# Changing a minibinder against a lipoprotein

The target is a lipoprotein, possibly a single domain of it. Its site combines β-strands and loops, with both hydrophobic and charged side chains.

Target: MRLLLRIAATAPLLCMAISGCANGRERTDMNMQEAAVRADGILDAVLKEIEPEVQWTHGPTTTGTCDVTRRRAVMTIVSAERRGSFLGVVDRFWRKSGYRIKAVNNDEDVPAIFAQTKDGFGVTLIVGGEGQAFFEVDSPCVKKSEVADSTTRPNGPSYPGLENLPRPNVHSDFWSARAS

Starting binder, a helical protein of 70 residues: MSEEFKKVLEIALEEMKEYGIDIEKVKKIAEESKNPKEAIINILLYLFQNYKAKYIIYVYFPFTDYLRSQ

Modelled complex:
């Protein structure tokens, strides 16, 4: 077990409403809805950096005890020949953005990048064996709140009501290029 | 499935249980997969879509270490 995997934003002692002091590990300056909006912005930024443009759709939003997770599935097929380029774009952008890179695995089959923003958001890219790229952004521990669906419109196919997202199905001359 | 993969999977299932991951679903994915490589890829994609990356990393690296050793 590595201590680095326990990185959760912890606030100093939070005060109760009457005193206004911070008490415990959760932040009082942000709730789950605000964290979800920031996570959407983080996802918007990395997807905008990828050129040629990829098409994506929303993955599930989930909440834990004190955090929220936003996900996006890339629907553009990223070929085995292009995975290195795809990972390279994201790695360079997250480093340029001042994120701390926690781990990079250049695994041939399921490569991944794990990073953290300066304000404690976990940021992950994983690429599956059939060109399936997924982005995930985890908030730090924040105040509980209801979380609305993202207002960002996907630029790819949409699958409302489907239990499982289909495999990537959008061809890109650059990203989907193969040796044969 | 190979005996080596079964050991790796058993260790990973113990980790998953600690994080409240649905280990019966994971076992079913493994059983339905044609080989260990397919099983690992399908399990990781299921976990990434349904659980937080901070819990998955403890399973991800042992699985990718297994793949690299093959």
């Amino acid at each position: 077990m590595r201590l680095l995997l326990r990185i959760a934003a912890t606030a100093p002692l939070l005060c109760m409403a009457i005193s206004g002091c911070a008490n415990g590990r959760e932040r009082t300056d942000m709730n789950m809805q605000e964290a979800a909006v920031r996570a959407d912005g983080i996802l918007d930024a990395v997807l905008k950096e990828i050129e040629p443009e990829v098409q994506w759709t929303h993955g599930p939003t989930t909440t834990g005890t004190c955090d929220v997770t936003r996900r996006r599935a890339v629907m553009t097929i990223v070929s085995a020949e292009r995975r290195g380029s795809f990972l390279g774009v994201v790695d360079r952008f997250w480093r340029k953005s001042g994120y701390r890179i926690k781990a990079v695995n250049n695994d041939e089959d399921v490569p991944a990048i794990f990073a953290q923003t300066k304000d404690g958001f976990g940021v992950t890219l994983i690429v599956g064996g059939e060109g399936q790229a997924f982005f995930e952004v985890d908030s730090p521990c924040v105040k509980k709140s209801e979380v609305a669906d993202s207002t960002t419109r996907p630029n790819g196919p949409s699958y409302p009501g489907l239990e499982n997202l289909p495999r990537p199905n959008v061809h890109s001359d650059f990203w989907s290029a193969r040796a044969s | 499935m190979s005996e080596e993969f079964k050991k790796v999977l058993e260790i990973a299932l113990e980790e998953m249980k600690e994080y409240g991951i649905d280990i019966e679903k994971v076992k079913k994915i493994a059983e339905e997969s044609k080989n260990p490589k397919e099983a690992i890829i399908n399990i990781l994609l299921y976990l990434f879509q349904n659980y937080k990356a901070k819990y998955i990393i403890y399973v991800y690296f042992p699985f990718t270490d297994y793949l690299r050793s093959q």

All structures and outcomes here are computed rather than measured, so real binding may differ. Each variant is compared with the baseline, the best design so far. Changes are always in the binder, and their contact partners belong to the target.

## K54A

Lys54, in helix 4, forms a salt bridge with the target's Asp67. Does K54A hurt binding?

Prediction: No, it is essentially neutral, and the baseline stays. Alanine only grazes Asp138, so this salt bridge seems dispensable.

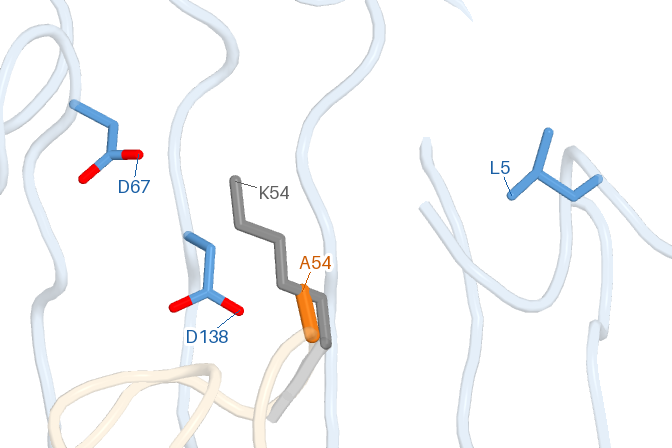
K54A near Leu5, Asp67 and Asp138, with the old side chain gray, the new one orange and target residues blue. In every panel, a dashed line is a polar contact in that particular model; the description keeps to bonds found in a majority of the models.

## Y58G

Tyr58, in helix 4, rests against the target's Leu5. Is Y58G a gain or a loss?

Prediction: Seemingly a gain, and it becomes the baseline. Glycine makes no lasting target contact, so the contacts leave the gain unexplained.

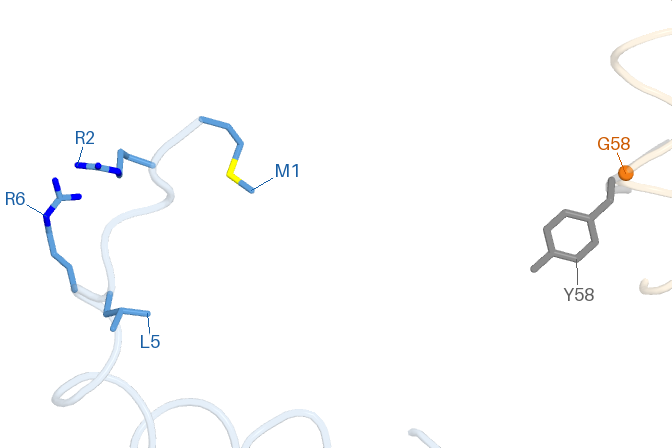
Y58G near the target's Met1, Arg2, Leu5 and Arg6.

## E14K, L45Y and Y60F

Glu14, in helix 1, is off the interface, while Leu45, in helix 3, touches Phe134. Tyr60, in helix 4, lies against and hydrogen-bonds to Asn105, Val110 and Ala112, and also touches Phe114. Is changing all three a good idea?

Prediction: No, binding drops. Lys14 stays off the interface, Tyr45 shifts to Gln132, Pro166 and Arg167, and Phe60 keeps its packing without the hydrogen bonds. No single change can be blamed.

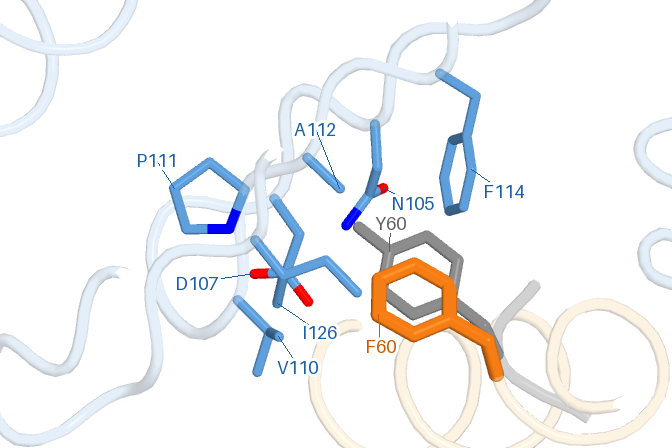
Y60F among the target's Asn105, Val110, Ala112 and Phe114.

## K37L, F48Y and Q49L

In helix 3, Lys37 pairs with Asp109 and Gln49 touches Phe134. Phe48 nestles among Thr124, Ile126 and residues 134–136, its backbone hydrogen-bonded to Arg71. Would this variant outcompete the baseline?

Prediction: No, it would plausibly lose badly. No reliable bound arrangement emerges, leaving the cause unresolved.

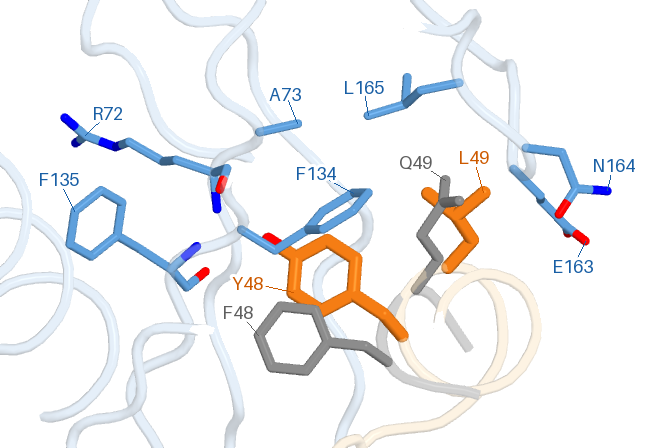
F48Y and Q49L laid onto the earlier pose, near the target's Phe134, Phe135 and Leu165.

## K54R

Lys54 still pairs with the target's Asp67. Does K54R weaken binding?

Prediction: No, it is about level, and the baseline stays. Arginine keeps the charge but finds no steady partner, again suggesting that this bridge matters little.

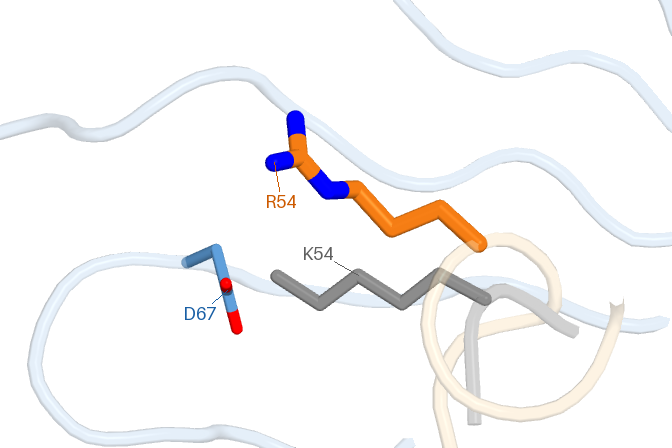
K54R near the target's Asp67.

## Q49I, A53T and F61M

Gln49 touches Phe134. In helix 4, Ala53 meets Thr124 and makes a backbone hydrogen bond to Glu136, while Phe61 covers Asn105 and Phe114. Gain or loss?

Prediction: Seemingly a loss. Ile49 reaches Pro60, Asn164 and Pro166, and Thr53 adds a hydrogen bond to Glu136, but Met61 only brushes Asn105. Lost aromatic packing may contribute, though no change is isolated.

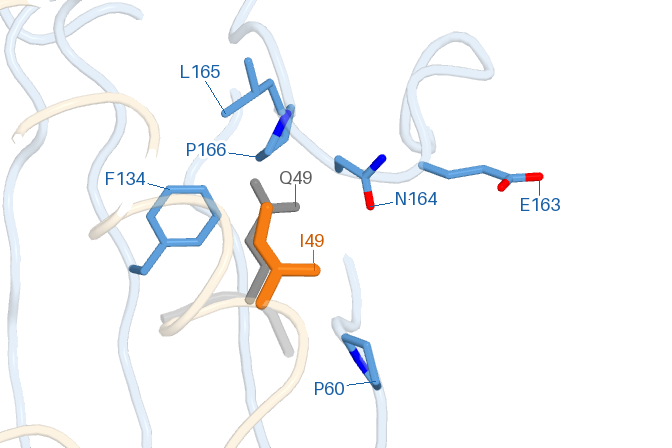
Q49I near the target's Pro60, Phe134, Asn164 and Pro166.

## F48M

Phe48 sits on the strands around the target's Ile126 and Phe134. Is F48M a good idea or a bad one?

Prediction: A bad one; binding falls. Methionine retains only Ile126 and Phe134, and the backbone bond to Arg71 disappears. A flexible chain probably fills this space less well than a flat ring.

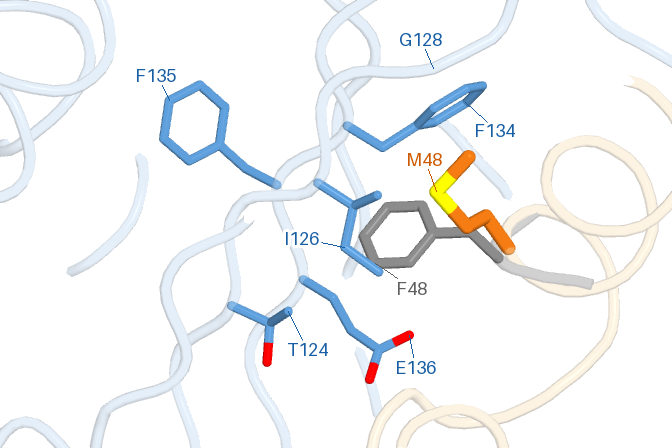
F48M near the target's Thr124, Ile126, Phe134 and Glu136.

## L67F

The binder's Leu67, in helix 4, skims Asp107 and Asp109. Would L67F beat the baseline?

Prediction: No, it would likely fall far behind. The complex becomes uncertain. The ring might crowd the acidic loop or disturb the binder's fold, but the contacts cannot say.

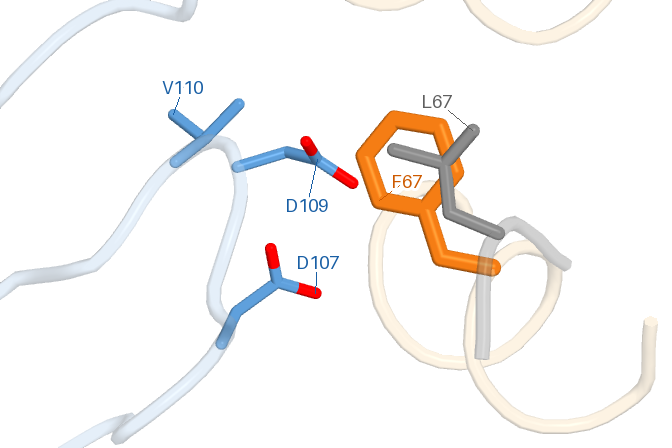
L67F near the target's Asp107, Asp109 and Val110.

## Q49E

Gln49 leans on the target's Phe134. Does Q49E hurt binding?

Prediction: Yes, binding suffers greatly. No dependable pose is found. Glutamate is close to glutamine in shape, so the likely trouble is negative charge beside hydrophobic Phe134 and acidic Glu163.

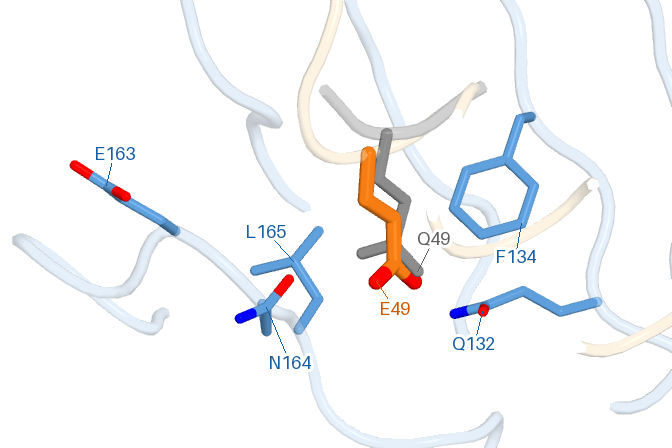
Q49E laid onto the earlier pose, near the target's Phe134, Glu163 and Leu165.

## R68M

Arg68, in helix 4, hydrogen-bonds to the target's Asn105. Is R68M a gain or a loss?

Prediction: Apparently a loss. Methionine lies against Asp107 instead, and the binder's Phe48 loses some packing. This polar, acidic edge probably prefers a positive side chain.

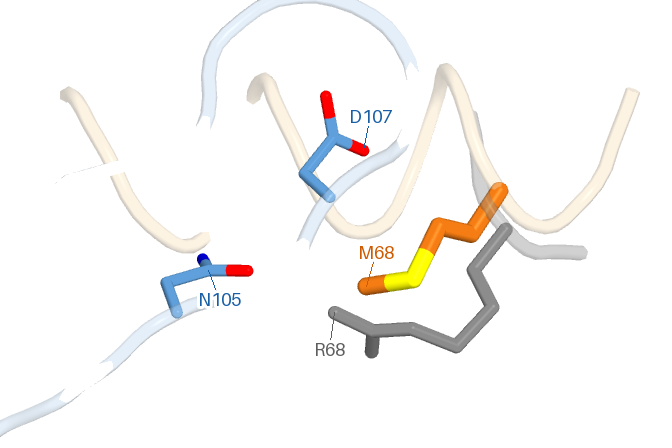
R68M near the target's Asn105 and Asp107.

## L45Y, K54Q and Y60F

Leu45 touches Phe134, Lys54 pairs with Asp67, and Tyr60 hydrogen-bonds to Asn105 and the backbone of Val110 and Ala112. Good idea or bad?

Prediction: A good one; affinity rises sharply, and all three changes enter the baseline. Tyr45 stays on Phe134, and Phe60 keeps its packing. Gln54 hydrogen-bonds to Lys102, Thr124 and the Ala115 backbone.

L45Y and Y60F lost ground alongside E14K, so Gln54's new bonds are a tempting explanation. However, E14K is also absent here, and K54Q is never tested alone.

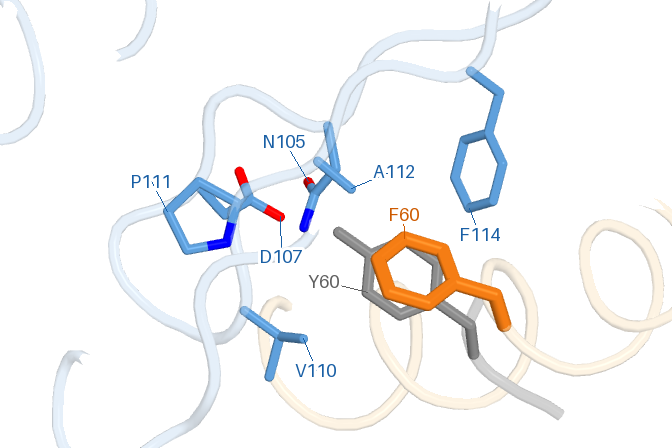
Y60F near the target's Asn105, Val110, Ala112 and Phe114.

## K52F

Lys52, in the loop between helices 3 and 4, forms a salt bridge with Asp67 and touches Asp138. Would K52F outcompete the baseline?

Prediction: No, it would plausibly lose heavily. The ring touches both aspartates and Thr69 but cannot pair with their charges, which this acidic spot appears to need.

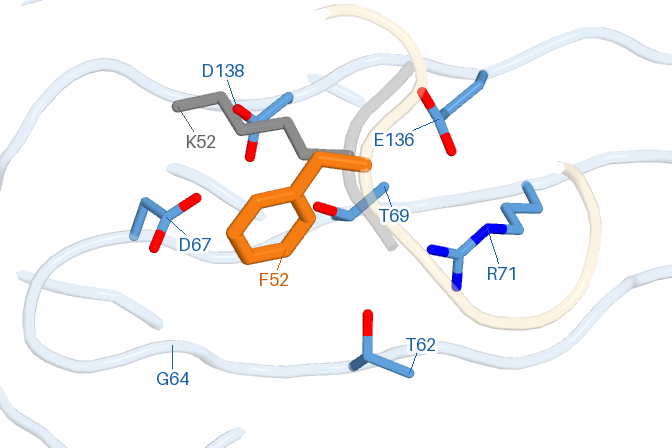
K52F near the target's Asp67, Thr69 and Asp138.

## Y45F, Q54K and I57K

Tyr45 touches Phe134, Gln54 bonds to Lys102, Thr124 and Ala115, and Ile57, in helix 4, rests on Phe114. Do these changes hurt binding?

Prediction: Yes, severely. Phe45 still meets Phe134, Lys54 trades the hydrogen bonds for a salt bridge to Asp138, and Lys57 brings charge onto Phe114. Two new lysines near the target's Lys102 may be unfavorable, but the effects cannot be separated.

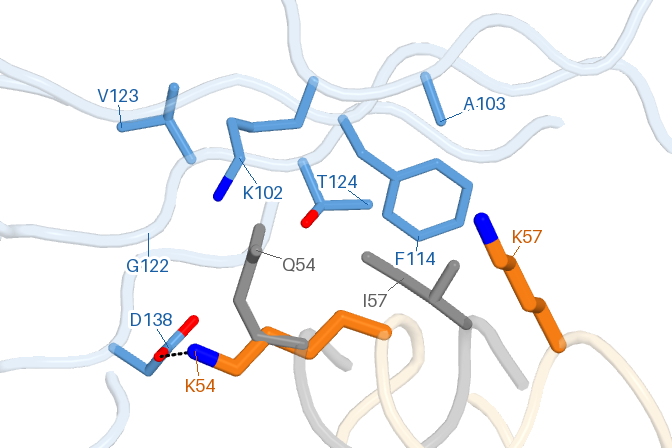
Q54K and I57K near the target's Lys102, Phe114, Thr124 and Asp138.

## Q49M

Gln49 now only brushes Pro60, Thr62, Arg71 and Phe134. Is Q49M a gain or a loss?

Prediction: Seemingly a gain, and it joins the baseline. Methionine settles against Pro60, Phe134 and Leu165, probably because a flexible, nonpolar chain suits this hydrophobic corner. Leucine and isoleucine appeared here only in losing combinations, so their own effects are unknown.

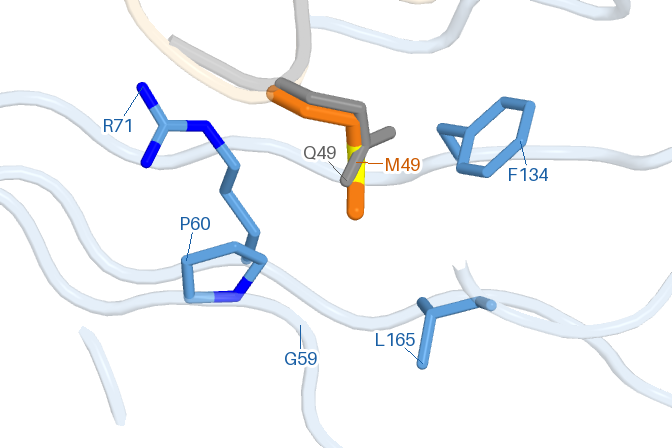
Q49M near the target's Pro60, Phe134 and Leu165.

## E31K

Glu31, in helix 2, has no lasting target contact. Is E31K a good idea or a bad one?

Prediction: Neither; binding holds steady, and the baseline stays. Lysine is also off the interface, which probably explains the indifference.

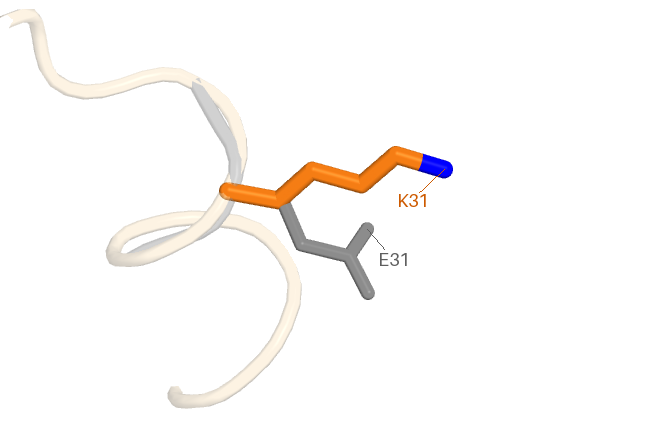
E31K with the old binder laid onto the new pose and no target residue close enough to draw.

## I41T, K52N and A53H

Ile41, in helix 3, touches Gly129. Lys52 pairs with Asp67, and Ala53 sits against Thr124. Would this variant beat the baseline?

Prediction: No, it would likely trail far behind. Thr41 keeps its contact, Asn52 hydrogen-bonds to Asp67 and Thr69, and His53 bonds to Lys102 and Thr124. Losing the salt bridge may outweigh these additions, consistent with K52F, though the other changes could contribute.

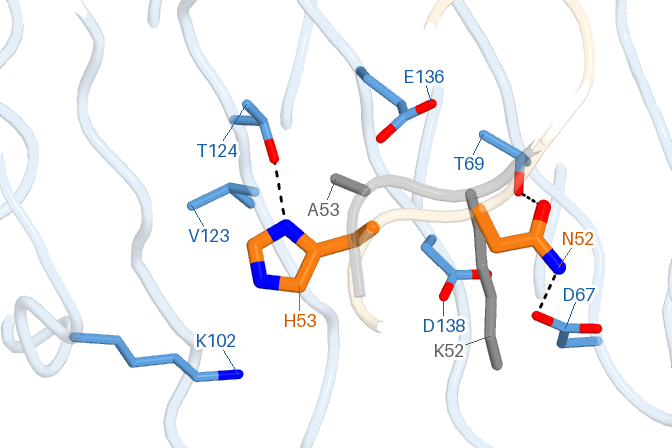
K52N and A53H near the target's Asp67, Thr69, Lys102 and Thr124.

## What the target wants

The best design carries L45Y, Q49M, K54Q, Y58G and Y60F, and is predicted to bind far better than the start.

Final binder: MSEEFKKVLEIALEEMKEYGIDIEKVKKIAEESKNPKEAIINILYYLFMNYKAQYIIGVFFPFTDYLRSQ

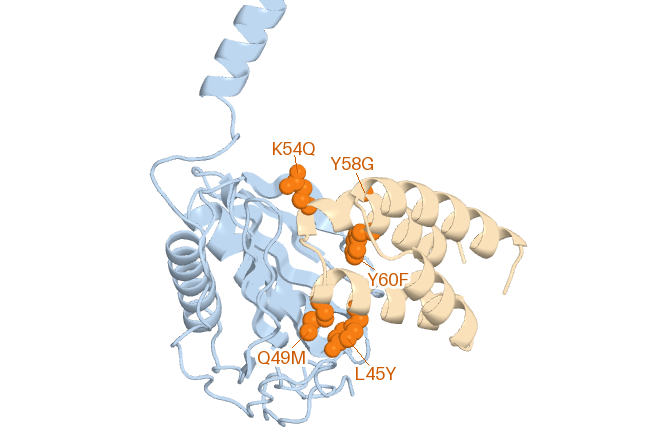
The final complex, with the target pale blue, the binder pale orange and changed side chains as orange spheres.

The predictions favor a hydrophobic center. In helix 3, that means an aromatic ring at 48 against the target's Ile126 and methionine at 49 against Pro60, Phe134 and Leu165, with Tyr45 also on Phe134. In helix 4, Ile57, Phe60 and Phe61 cover the target's Phe114, although none is tested alone.

At the edges, they favor positive side chains facing aspartates: the binder's Lys52 with Asp67, and Arg68 with Asp107. Small residues serve at 53 and 58. Glutamine at 54 belongs to the largest predicted gain, but its hydrogen bonds do not persist in the final model.

The predictions disfavor negative charge at 49, methionine at 48 or 68, phenylalanine at 67, and removing the charge at 52.